# Reshaping a nanobody's interface with a bacterial maturation protease

The target was the nickel-type superoxide dismutase maturation protease of a Chloroflexota bacterium, or possibly one domain of it. The site was a largely hydrophobic patch of strands and neighbouring loops, rich in aromatic side chains. Every structure and binding effect described here was computed rather than measured.

Target sequence: MPGRRWRFAAFPMRIHGSSMLPLLPEGALVLAVPVSARTVLRVGDVVAARRPDRPQVELIKRISEIRAPGTYYLLGDNPLESTDSRHFGVVTQEHMTARVRWRYWPFPPRALS

Starting nanobody (VHH): QVKLQESGGGLVQPGGSLRLSCASSVPISIFNAVGWYRQAPGKQRELVAGILAGDFIIYADSVKGRFTISRDDAKNTVFLQMNSLTTEDTAVYYCNALIDTETESGLYWGQGTQVTVSS

In silico complex, binder last:
């Protein structure tokens, strides 16, 4: 039997910046799913999050550590070009907007966790 | 098990048209993404066109305005209409599908169909 239809609406995003190199270069096309208060996030997940000290800024980072329930330490995959939790501290669940699941471009397409 | 089979490739003159088909062994409504990639000799495989999240359509810049991706759910088939072909479009064209559900995750490729644009 074929697998079930995806339960949450996935949506495409374009990646900007270099903080997630080498995996996600500028212009990379990814598929993401929204994060809600009920979403379980794990170490290794790539997420879109609002920066807690500048909520108008949204960034893409990887969860490196869960420091308390719903409290995440975010790092870019490219530490030399990343502004992340080393600079602004932990990020709580309320600031998480999406979980980035797949890179569709550039080749090869692959899972991000 | 997902199987994808391309057809419709062949030899065509510059300025001509071809329509590629990708038949799926499962309903294409279950795919989070379907699309077409191509690989010319000596080059990396590149995205040509995709339908993401059921209805978001993207094209490579090099094919915009000339190629049209579409799907027919009743036929379990994805299409690529290729118009105004040039020699730069010569490549093996691959169908690709992605499933990411609660119980299944997978990336599937067809075997490819050759498109050759030559006078």
């Amino acid at each position: 039997m074929p697998g079930r239809r995806w339960r949450f609406a996935a949506f495409p995003m374009r990646i900007h910046g270099s903080s997630m190199l080498p995996l996600l270069p500028e212009g990379a096309l990814v598929l993401a799913v929204p994060v809600s208060a009920r979403t379980v996030l794990r170490v290794g997940d790539v997420v879109a999050a609002r920066r807690p000290d500048r909520p108008q800024v949204e960034l893409i980072k990887r969860i490196s550590e869960i420091r308390a329930p719903g409290t995440y330490y975010l790092l870019g995959d490219n530490p030399l070009e990343s502004t992340d939790s080393r600079h602004f501290g932990v990020v709580t669940q309320e600031h998480m907007t999406a979980r980035v699941r797949w890179r569709y471009w550039p080749f090869p397409p692959r899972a991000l966790s | 098990q997902v199987k994808l089979q391309e057809s419709g490739g062949g030899l065509v003159q510059p300025g001509g048209s071809l329509r590629l088909s990708c038949a799926s062994s499962v309903p294409i409504s279950i795919f989070n993404a379907v699309g077409w990639y191509r690989q010319a000799p000596g080059k990396q495989r590149e995205l040509v066109a995709g339908i993401l999240a059921g209805d978001f359509i993207i094209y490579a810049d090099s094919v915009k305005g000339r190629f049209t991706i579409s799907r027919d759910d009743a036929k379990n088939t994805v299409f690529l209409q290729m118009n105004s072909l040039t020699t730069e479009d010569t490549a093996v064209y691959y169908c690709n599908a992605l499933i990411d559900t609660e119980t299944e995750s997978g990336l599937y490729w067809g075997q490819g169909t050759q498109v050759t644009v030559s006078s």

Residues are numbered sequentially along each chain, not by an antibody scheme. At the start, the binder's framework residues Y37, R45, L47 and W109 covered target Y104, W105, F107 and P109. Binder A33 in CDR1 also met target Y104, while CDR2 lay against target P12, L29, L31 and Y104. CDR3 reached target R101, W102 and P109. Each mutant was built from the current lead, the best design up to that point, and compared with it.

## 1. I58L

The CDR2 substitution I58L made the nanobody less likely to bind, by the model, and was dropped. Leucine rested on target L29 as isoleucine had, but the pose shifted and binder Y37 lost its packing against target Y104. Moving a single branch in the side chain may have been enough to disturb the fit elsewhere.

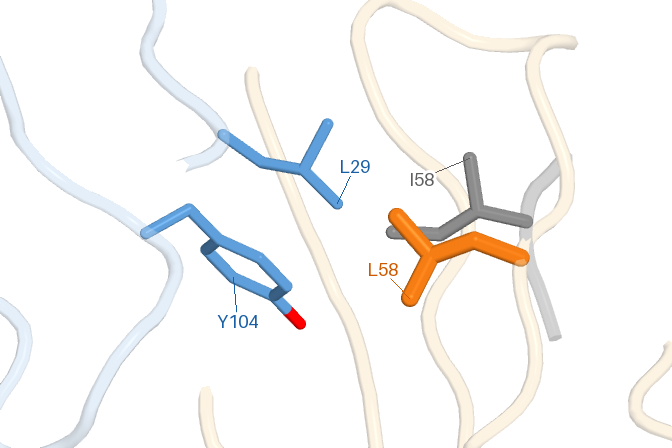
I58L beside target L29 and Y104, with the old side chain in gray, the new one in orange and target residues in blue. These views use one predicted model apiece and draw its polar contacts as dashes; the description keeps to bonds found in a majority of the models.

## 2. S29W, E104Y and L107M

Combining S29W in CDR1 with E104Y and L107M in CDR3 lowered the predicted chance of binding, so the starting design remained the current lead. Binder W29 found new contacts with target M1 and R7, the new tyrosine found no stable partner, and binder M107 kept leucine's contacts with target W102 and P109. Packing also grew around target W105 and P12. However, binder D100 lost both its hydrogen bond and its packing with target W102, which may have outweighed those gains.

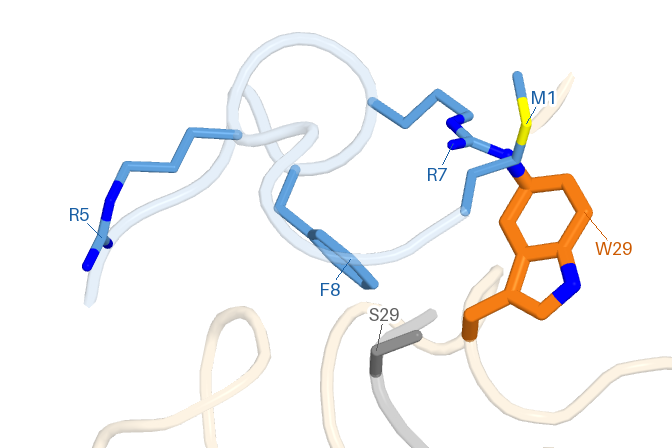
S29W with target M1, R5, R7 and F8.

## 3. L98I

With L98I in CDR3, the mutant was more likely to bind, by the model, and became the current lead. Leucine had leaned only on target W102, whereas isoleucine also reached target L31 and Y104. Branching closer to the backbone apparently suited the space among these hydrophobic side chains.

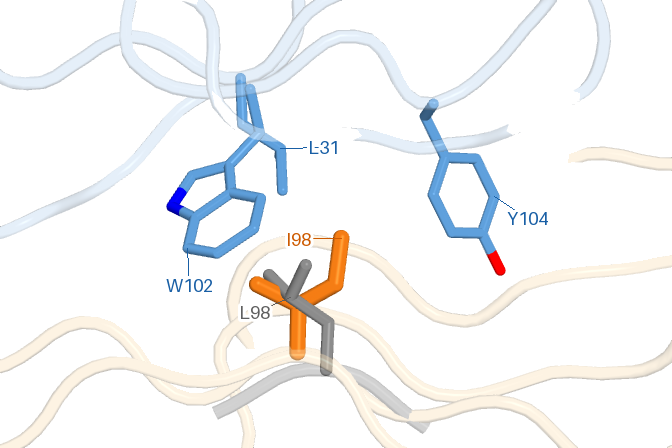
L98I with target L31, W102 and Y104.

## 4. A33E, G35E and D100G

The model rated a mutant with A33E and G35E in CDR1 and D100G in CDR3 far less likely to bind, and it was discarded. No reliable pose emerged, so only the old contacts offered clues. Binder A33 and G35 had sat by the ring of target Y104, where glutamates would add bulk and charge. Glycine also removed the binder D100 side chain, which had formed a salt bridge with target R101. Any of these changes could have contributed.

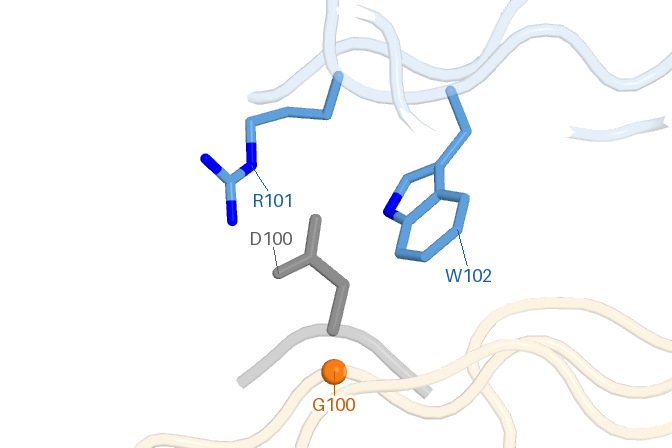
D100G, laid onto the earlier design's pose, with target R101 and W102.

## 5. I30E, N96R and G106A

Predicted binding became much less likely with I30E in CDR1 plus N96R and G106A in CDR3, and none was kept. The complex could not be modelled with confidence. Binder I30 had lacked a stable contact, while binder N96 had only grazed target Y104 and P109, and binder G106 had brushed target W102. Arginine at 96 may have crowded the aromatic patch, but such faint contacts did not establish a cause.

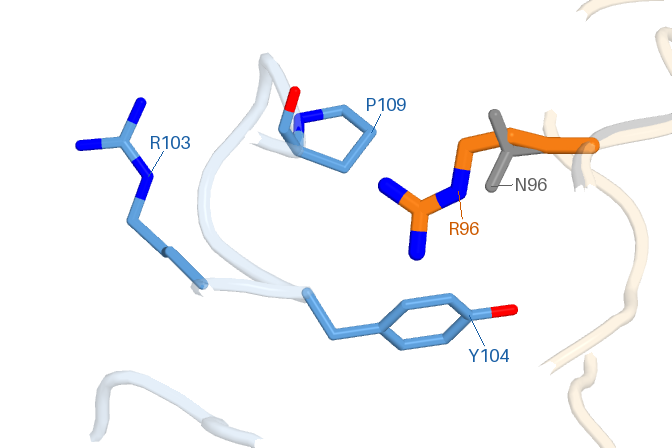
N96R, superimposed on the earlier design's pose, with target R103, Y104 and P109.

## 6. A53P

A53P in CDR2 left the modelled likelihood of binding about the same, and the current lead stood. Alanine had just skimmed target A10 and F11, while proline settled against both, along with target P12 and L31. Binder I58 meanwhile lost its contact with target L29, perhaps cancelling the gain.

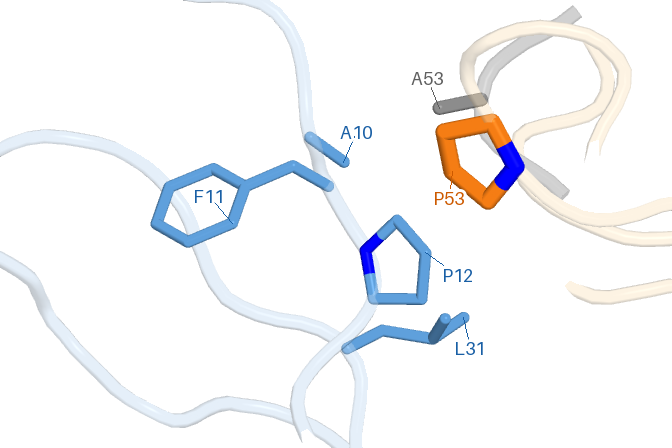
A53P with target A10, F11, P12 and L31.

## 7. I30M, A33L and G35R

The CDR1 substitutions I30M, A33L and G35R made binding far less likely in the model and were rejected. The mutant had no dependable pose. Binder position 30 had made no lasting contact, but positions 33 and 35 had placed very small residues next to target Y104. Leucine and arginine plausibly needed more room than was available there.

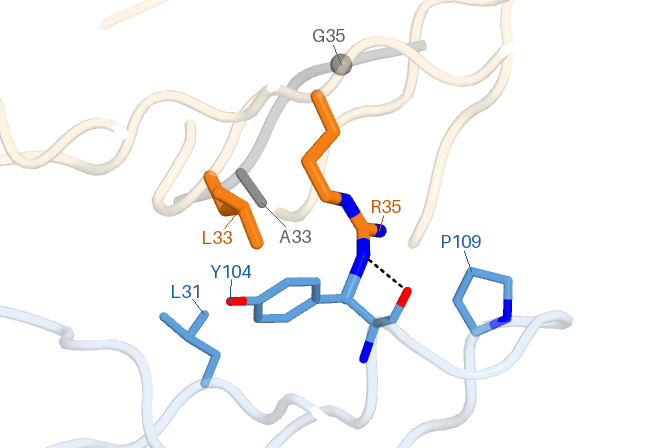
A33L and G35R with target L31, Y104 and P109.

## 8. I98Q

On its own, I98Q in CDR3 caused a large fall in the computed likelihood of binding, so isoleucine stayed. It had nestled among target L31, W102 and Y104, and with glutamine the binder could no longer be placed confidently. A polar amide was probably a poor match for those hydrophobic neighbours.

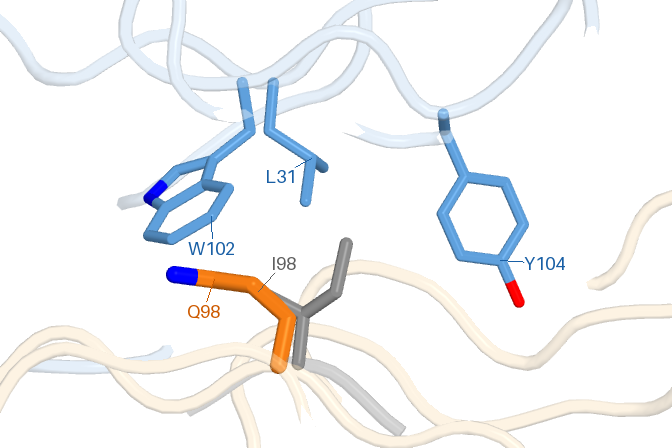
I98Q with target L31, W102 and Y104.

## 9. A33Q

The CDR1 mutant A33Q was far less likely to bind, by the model, and was set aside. Alanine had rested against target Y104, whereas glutamine yielded no trustworthy pose. This single substitution showed that binder position 33 was sensitive by itself. Together with the earlier glutamate and leucine mutants, it suggested a tight limit on size.

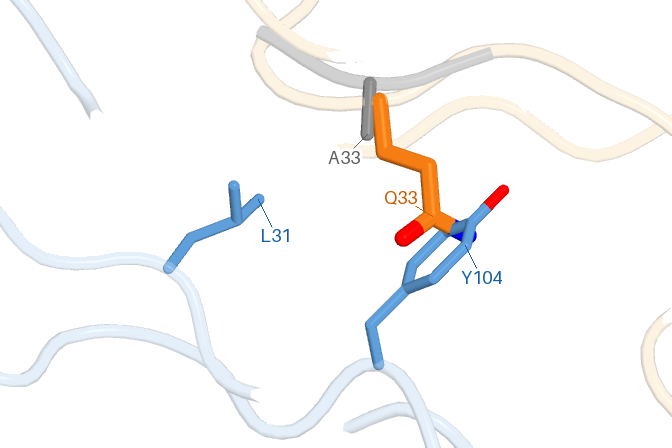
A33Q, laid onto the earlier design's pose, with target L31 and Y104.

## 10. N32A, I58E and T103R

Together, N32A in CDR1, I58E in CDR2 and T103R in CDR3 raised the predicted chance of binding, and all three entered the current lead. Binder E58 preserved the packing against target L29 and added a salt bridge with target R14. Glutamate can do both because its charge sits at the end of a short hydrocarbon stem.

Binder A32 gave up asparagine's contact with target A10 and only brushed target L31, while binder R103 had no consistent partner. The salt bridge was thus a plausible source of the gain, although no mutant isolated it.

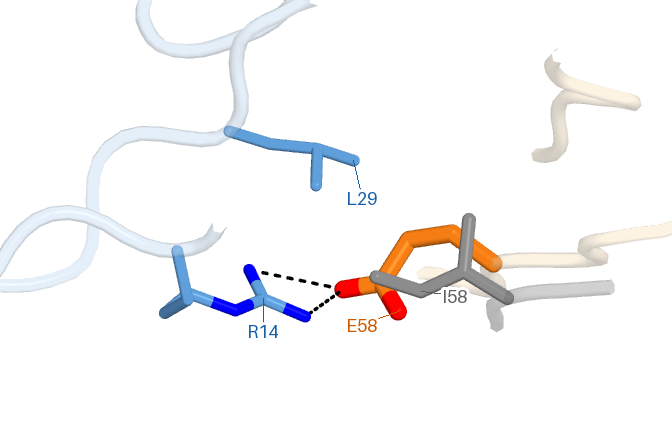
I58E with target R14 and L29.

## 11. A33S

A33S in CDR1 left the nanobody less likely to bind in the model, so alanine was retained. Serine still lay against target Y104, but binder Y37 and I98 both stopped packing on that residue. Even an added hydroxyl seemed to unsettle the cluster, though the penalty was milder than with glutamine.

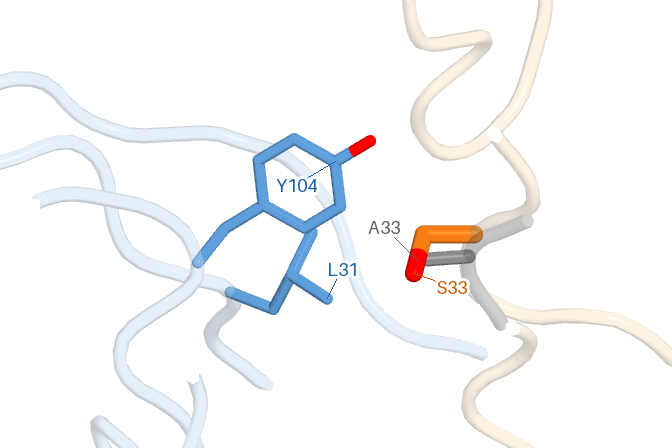
A33S with target L31 and Y104.

## 12. S105M

The CDR3 mutant S105M was about as likely to bind as the current lead, by the model, and was not adopted. Serine had lightly touched target R101 and W102, and methionine made fuller contact with the tryptophan. Other CDR3 residues already covered that ring, so more packing may have had little to add.

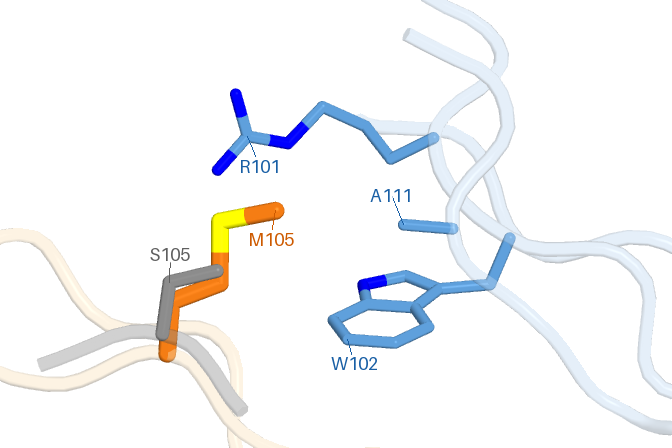
S105M with target R101, W102 and A111.

## 13. I98D

I98D in CDR3 sharply reduced the predicted likelihood of binding and was discarded. Isoleucine had packed against target W102 and Y104 in the current lead, while the aspartate mutant gave no reliable pose. Burying a charge beside these rings would be costly. As with glutamine, the result pointed to a need for a hydrophobic side chain.

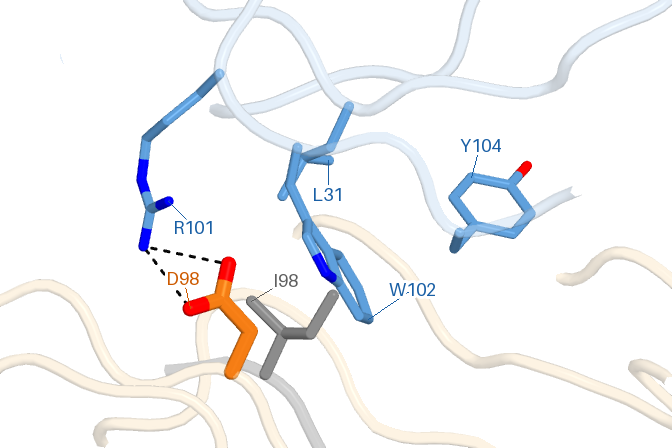
I98D with target L31, R101, W102 and Y104.

## 14. I30Y, E58D and G106R

A mutant carrying I30Y in CDR1, E58D in CDR2 and G106R in CDR3 was less likely to bind, by the model, and the current lead stayed. Binder D58 kept both the salt bridge to target R14 and the packing on target L29. Binder Y30 and R106 only grazed target F8 and W102, respectively. New hydrogen bonds even joined binder N96 to target Y104 and binder S105 to target W102, so the contacts did not explain the decline.

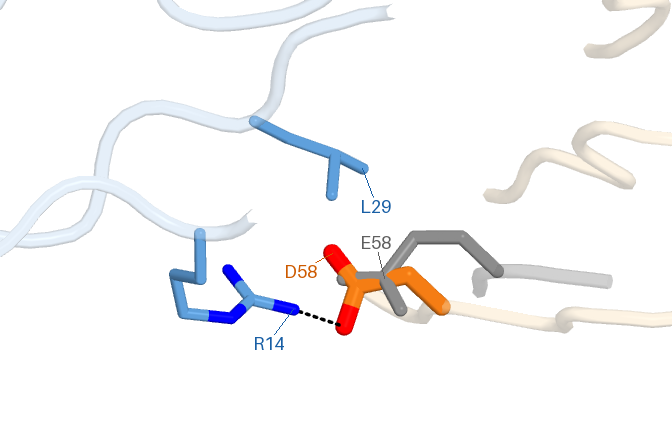
E58D with target R14 and L29.

## 15. A32L, G35P and A53P

With A32L and G35P in CDR1 and A53P in CDR2, binding became more likely in the model, and this mutant became the current lead. Binder L32 turned a glancing contact with target L31 into real packing, and binder P53 lay against target A10, F11 and L31.

Contacts around target Y104 were rearranged. Binder P35 only brushed it and lost glycine's backbone hydrogen bond, binder A33 and Y37 stopped packing on it, and binder E58 gained a hydrogen bond to it. Binder Q44 also lost contact with target F107. Better hydrophobic coverage around target L31 may have outweighed these losses. A53P alone had been neutral in an earlier lead, however, so the gain could be credited only to the combination.

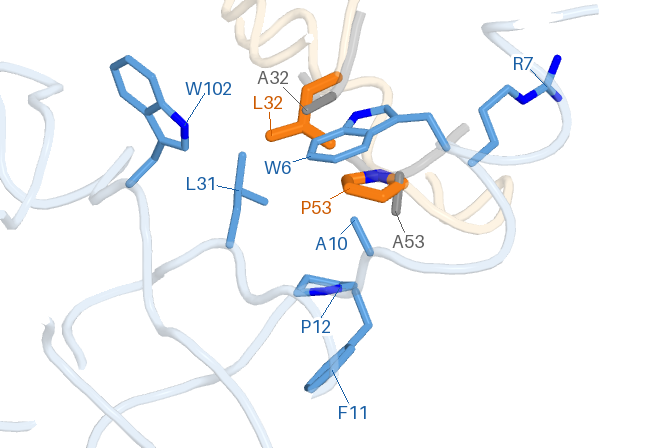
A53P and A32L with target residues including A10, F11, P12 and L31.

## 16. L52F

L52F in CDR2 lowered the computed chance of binding, and leucine was kept. Phenylalanine still met target Y104 but exchanged target P12 for L31, while neighbouring binder P53 lost its packing against target F11. The larger, stiffer ring may have nudged the loop out of a better fit.

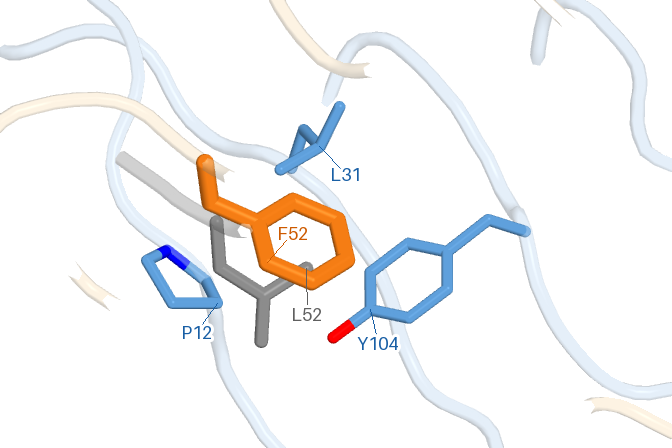
L52F with target P12, L31 and Y104.

## The final design and what the target favored

The best design was mutant 15, which carried N32L, G35P, A53P, I58E, L98I and T103R relative to the start. By the model, it was far more likely to bind than the starting nanobody, and its interface was predicted with confidence.

Final sequence: QVKLQESGGGLVQPGGSLRLSCASSVPISIFLAVPWYRQAPGKQRELVAGILPGDFIEYADSVKGRFTISRDDAKNTVFLQMNSLTTEDTAVYYCNAIIDTERESGLYWGQGTQVTVSS

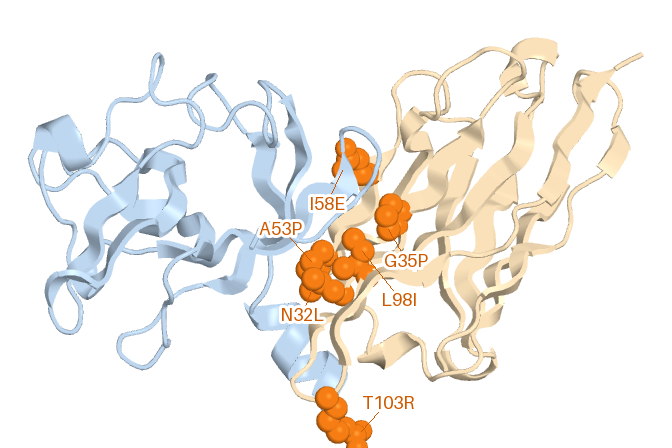
The whole final complex, with the target in pale blue, the binder in pale orange and side chains that differ from the start as orange spheres.

The predictions favored close hydrophobic coverage of target W102, Y104, W105, F107 and P109. Binder Y37, R45, L47 and W109 supplied much of it from the framework, although they were never varied, and binder I98 and L107 added to it from CDR3. Nonpolar binder residues L32, L52, P53 and F56 covered the adjoining patch of target A10, F11, P12 and L31.

A few polar links accompanied this packing. Binder D100 paired with target R101 and hydrogen-bonded to target W102, while binder Y37 bonded to the backbone of target Y104. The favored designs had glutamate at binder position 58, which first paired with target R14 and in the final model hydrogen-bonded to target Y104.

The predictions most clearly favored keeping alanine at binder position 33, isoleucine at 98 and leucine at 52. They argued against larger or polar residues at 33, polar or charged ones at 98, and phenylalanine at 52. Long charged residues at binder positions 35 and 96, and removal of D100, also looked risky, though these appeared only in combinations. Extra contacts alone did not reliably improve predicted binding, especially when established ones were lost in exchange.